User: The target is a bacterial GrpB family protein.

Target sequence: MTARRIIEVVPADPQWPQAFQAEAARIAEVLSGNLIRAHHIGSTAVPHLAAKPVIDILLEVTDVAALDAQDHAMEQLGYTPRGELGIPGRRFYLRGLIRRTHHIHAFAAGSQDVRRHLAFRDYLIAHSDVAKQYAGLKQQCAQACDNDNEKYCAGKHAFVVEHQDKALAWYEGLGDESA

Starting minibinder sequence: QNEDYVEEFRRFAREYAGGNPEDREMLEELAEQFMEDIKLIEEESGEDTEEFIEEEFEWFMDQFWDVLAAVAQ

Advisor: Every structure and effect on binding here is a computational prediction, not a measurement.

User: What does the binder mutation L68V do?

Advisor: Leu68, in the binder's third helix, rests against target His157. With valine, predicted affinity falls, so the starting design remains the current lead. The shorter branch apparently cannot reach His157, and the hydrogen bond from the binder's Ala69 backbone to target Gln164 also disappears.

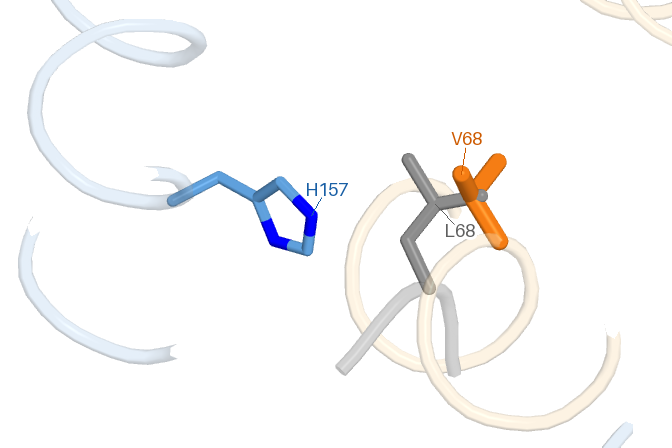
L68V beside target His157, with the old side chain gray, the new one orange and target residues blue. These views use one predicted model apiece and draw its polar contacts as dashes; the text follows the consensus of the predictions, so the two can differ.

User: What about F12L, in the first helix?

Advisor: Binder Phe12 lies against target Glu150. This variant is far less likely to bind, by the model. It cannot be placed reliably on the target, so its contacts are unknown. The aromatic ring may support the binder's fold as well as the interface.

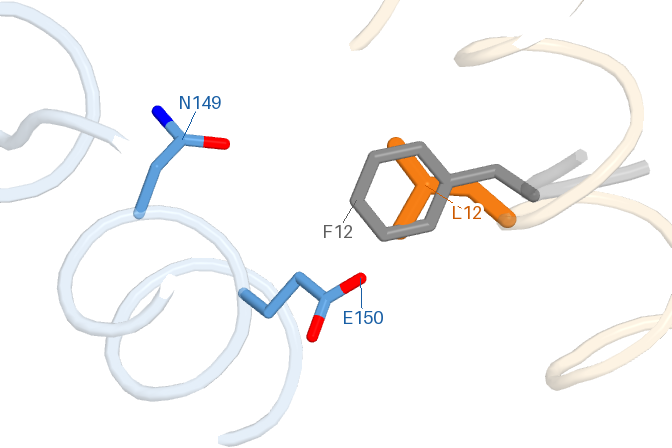
F12L overlaid on the earlier design's pose, near target Asn149 and Glu150.

User: And E8M?

Advisor: Glu8, also in the binder's first helix, has no stable target contact. Predicted affinity rises, and this variant becomes the current lead. Met8 has no stable contact either, but binder Glu55 now meets target Ile6 and binder Val67 meets target Ile87, while binder Phe52 leaves target Arg99. The benefit is probably indirect.

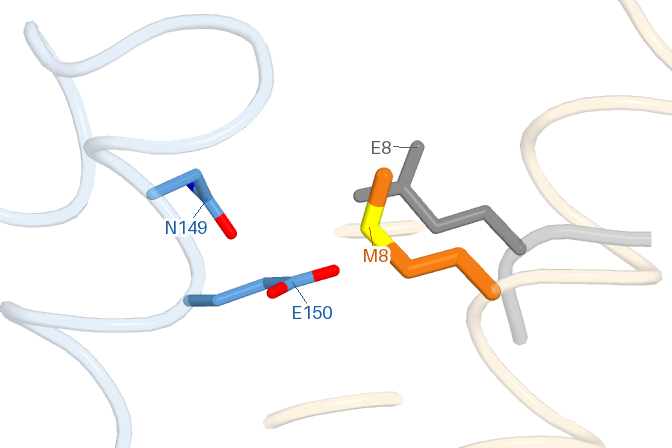
E8M, shown with target Asn149 and Glu150.

User: How does A72R fare?

Advisor: Ala72, near the binder's C-terminus, makes no consistent target contact in the current lead. Arginine is expected to hurt and is not kept. It touches target Val161 and forms a salt bridge with target Asp165, while binder Trp59 loses target Lys52. These contacts do not clearly explain the decline.

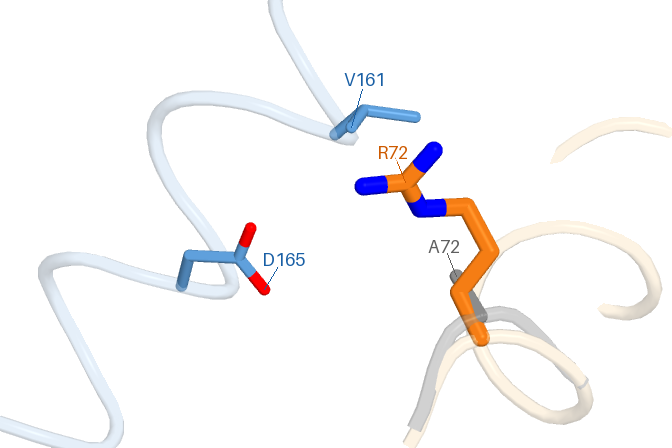
A72R with target Val161 and Asp165.

User: What happens with E55D?

Advisor: Glu55, in the binder's third helix, lies against target Ile6 and Ile7 and hydrogen-bonds to the Ile7 backbone. Aspartate lowers predicted affinity. It keeps that bond and pairs with target Arg5, but loses the packing against both isoleucines, and binder Trp59 leaves target Lys52 and Val54. Glutamate's extra methylene seems to matter alongside its charge.

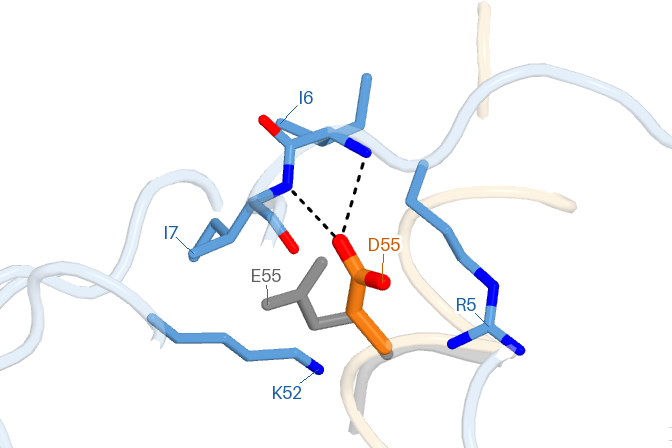
E55D among target Arg5, Ile6, Ile7 and Lys52.

User: And Q33M, in the second helix?

Advisor: Binder Gln33 sits against target Arg82 and Leu85. Predicted affinity falls sharply. Methionine touches the same pair, but binder Trp59 shifts from target Lys52, Val54 and Arg100 toward Leu85 and Phe92. That rearrangement may be costly, or a polar amide may suit the neighboring arginine better.

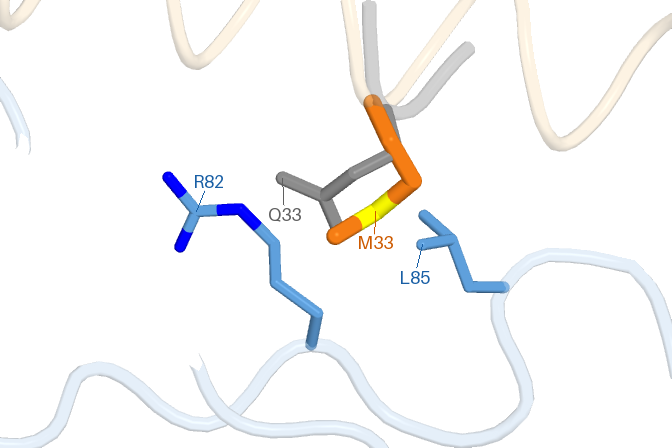
Q33M with target Arg82 and Leu85.

User: What does A70S change?

Advisor: Ala70, late in the binder's third helix, touches target Ile87. The serine variant is more likely to bind, by the model, so A70S joins E8M in the current lead. Ser70 still touches Ile87, while binder Glu55 loses target Ile6. A hydroxyl may suit the polar surroundings, but no new contact explains the gain.

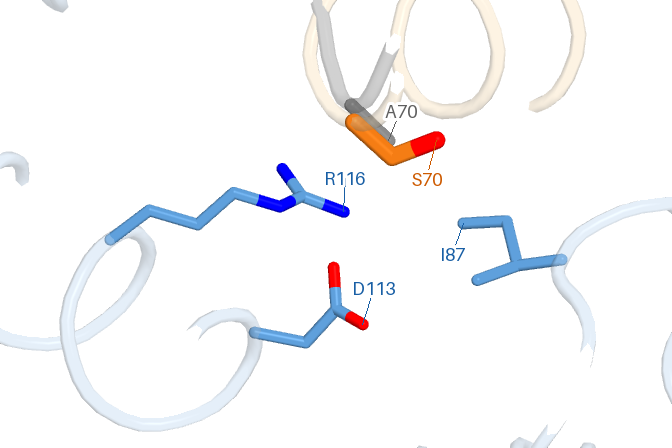
A70S near target Ile87, Asp113 and Arg116.

User: How about E51P?

Advisor: Glu51, early in the binder's third helix, contacts target Arg4. Predicted affinity is about unchanged, and the current lead keeps glutamate. Proline touches target Arg4 and Ile6. It is probably tolerated because a helix's first turn does not need the backbone amide hydrogen that proline lacks.

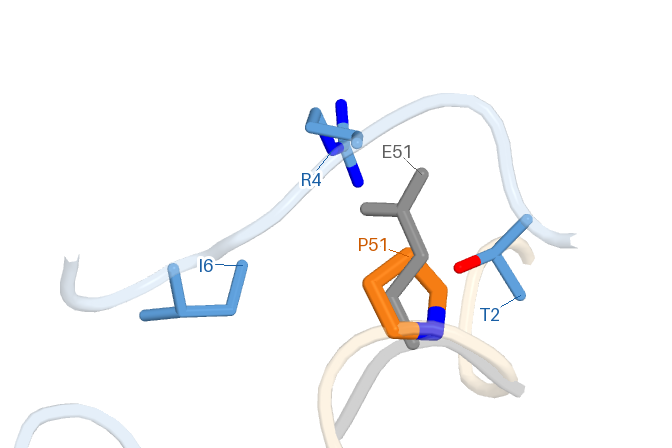
E51P with target Thr2, Arg4 and Ile6.

User: What is the effect of W65D?

Advisor: Trp65, in the binder's third helix, lies across target Cys153 and His157. The mutation is expected to hurt. Aspartate forms a salt bridge with target Lys156, hydrogen-bonds to His157 and touches Val160, while binder Ala69 loses its bond to target Gln164. The new polar contacts seemingly cannot replace the broad ring.

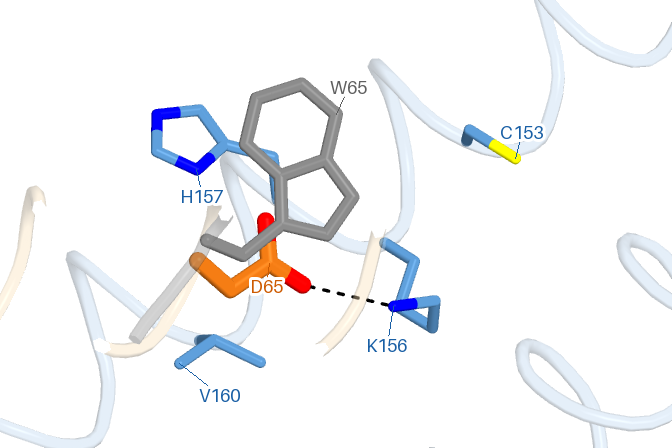
W65D facing target Cys153, Lys156, His157 and Val160.

User: And the other tryptophan, with W59L?

Advisor: Binder Trp59, in the same helix, touches target Lys52, Val54, Arg100 and His103. The variant is about as likely to bind, by the model, and is not carried forward. Leucine retains only Arg100, suggesting that the ring's other contacts contribute less than they appear to.

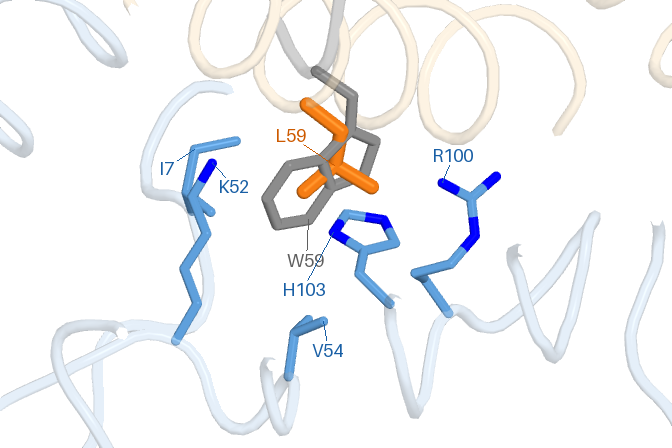
W59L among target Ile7, Lys52, Val54, Arg100 and His103.

User: What about L40M?

Advisor: Leu40, in the binder's second helix, meets target Leu97. Here predicted affinity falls. Methionine still meets Leu97, and binder Glu55 regains target Ile6, so the contacts offer no explanation. Perhaps the more flexible chain costs more to hold in place.

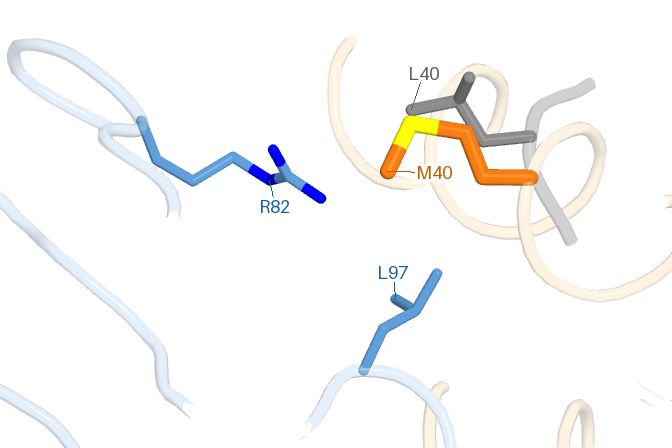
L40M with target Arg82 and Leu97.

User: How does E55F compare with the current lead?

Advisor: In that design, binder Glu55 touches target Ile7 and hydrogen-bonds to its backbone. Phenylalanine is expected to hurt greatly. The ring contacts target Ile7, Lys52 and Arg100 but cannot make that bond. Binder Trp59 loses target Arg100, and binder Gln63 loses target Leu85 and Phe92. Together with E55D, this suggests a need for a hydrogen-bond acceptor with glutamate's reach.

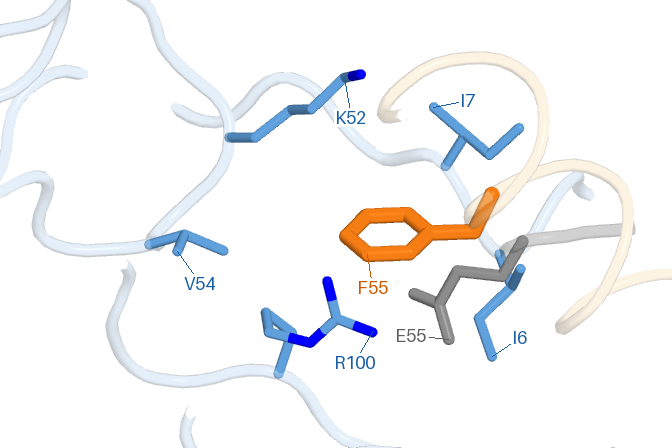
E55F with target Ile6, Ile7, Lys52, Val54 and Arg100.

User: What does L30V do?

Advisor: Leu30, in the binder's second helix, presses against target Leu85. Valine raises predicted affinity, and L30V joins E8M+A70S in the current lead. It only grazes target Leu85 and Gly86, but binder Glu29 now reaches Gly86, and binder Glu55 touches target Ile6 and hydrogen-bonds to its backbone. The smaller side chain may let the binder settle closer.

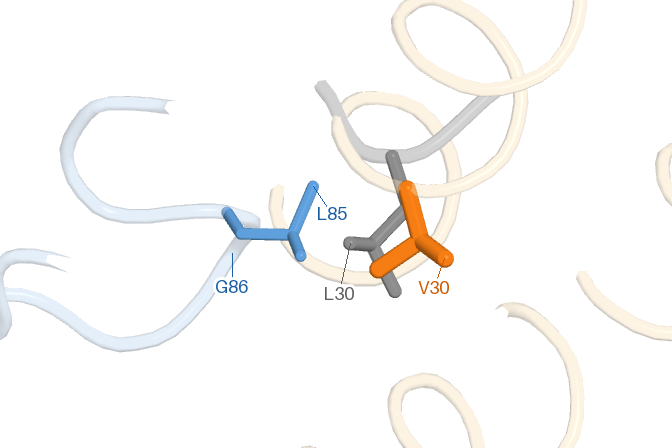
L30V beside target Leu85 and Gly86.

User: And Q63L?

Advisor: Gln63, in the binder's third helix, contacts target Leu85 and Phe92 and hydrogen-bonds to target Arg90. By the model, leucine makes binding less likely. It preserves the hydrophobic contacts but gives up the Arg90 bond, and binder Glu55 loses its bonds to the target backbone. Those polar losses are the likely cost.

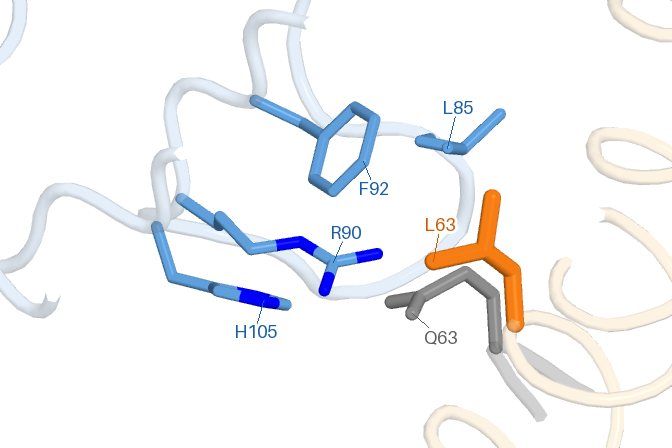
Q63L among target Leu85, Arg90, Phe92 and His105.

User: What happens with E56D?

Advisor: Glu56, in the binder's third helix, forms a salt bridge with target Arg100. The fall in predicted affinity is large. Aspartate keeps the bridge, while binder Glu55 trades its bond to the target's Ile6 backbone for a salt bridge with Lys52. Holding Arg100 with a shorter chain may pull the helix out of position, though the contacts hardly explain so steep a drop.

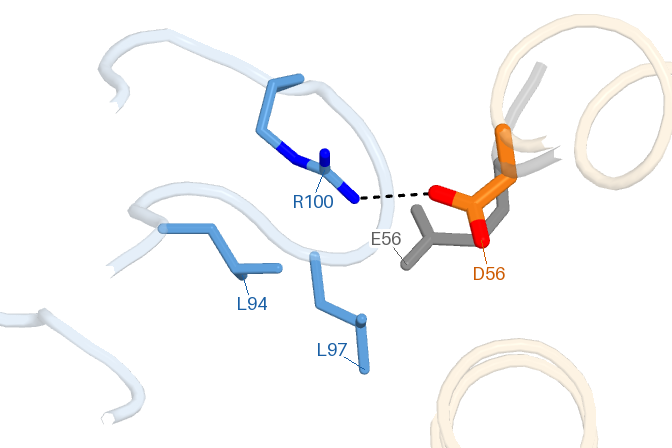
E56D with target Leu94, Leu97 and Arg100.

User: Which design is best overall?

Advisor: It is E8M+L30V+A70S, which is far more likely to bind than the starting design, by the model, and has a confidently predicted interface.

Final sequence: QNEDYVEMFRRFAREYAGGNPEDREMLEEVAEQFMEDIKLIEEESGEDTEEFIEEEFEWFMDQFWDVLASVAQ

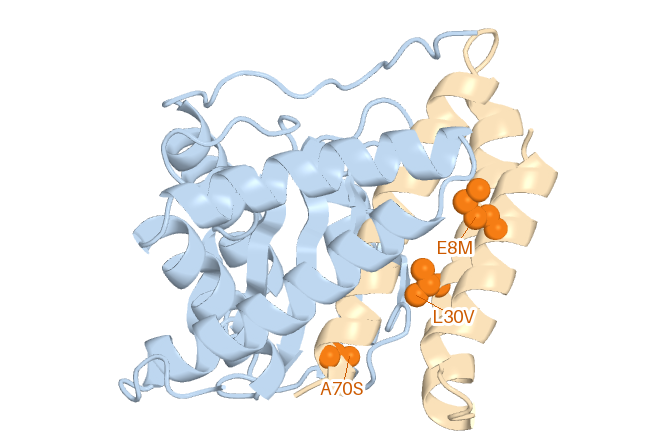
The final complex, with the target pale blue, the binder pale orange and the mutated side chains as orange spheres.

User: What does this target want from a binder?

Advisor: The predictions favor an acidic third helix facing the target's basic residues. Binder Glu56, Glu58 and Asp62 pair with target Arg100, Lys52 and Lys156 respectively, and binder Asp66 with target Arg90 and Arg116, though only Glu56 among these is varied here. Binder position 55 suits glutamate, which reaches the target backbone at Ile6 and Ile7, while positions 33 and 63 suit glutamine.

For packing, they favor binder Phe12 against target Glu150 and Cys153, binder Trp65 and Leu68 against target His157, and binder Leu40 against target Leu97. The binder's Met8, Val30 and Ser70 are expected to help, possibly indirectly, while position 51 tolerates proline and 59 tolerates leucine.

On the binder, the predictions argue against shortening Glu55 or Glu56, putting hydrophobic side chains at 33, 55 or 63, shrinking Phe12, Trp65 or Leu68, and placing methionine at 40 or arginine at 72. A new salt bridge is no guarantee of higher predicted affinity, as side-chain length and shape appear to matter alongside charge.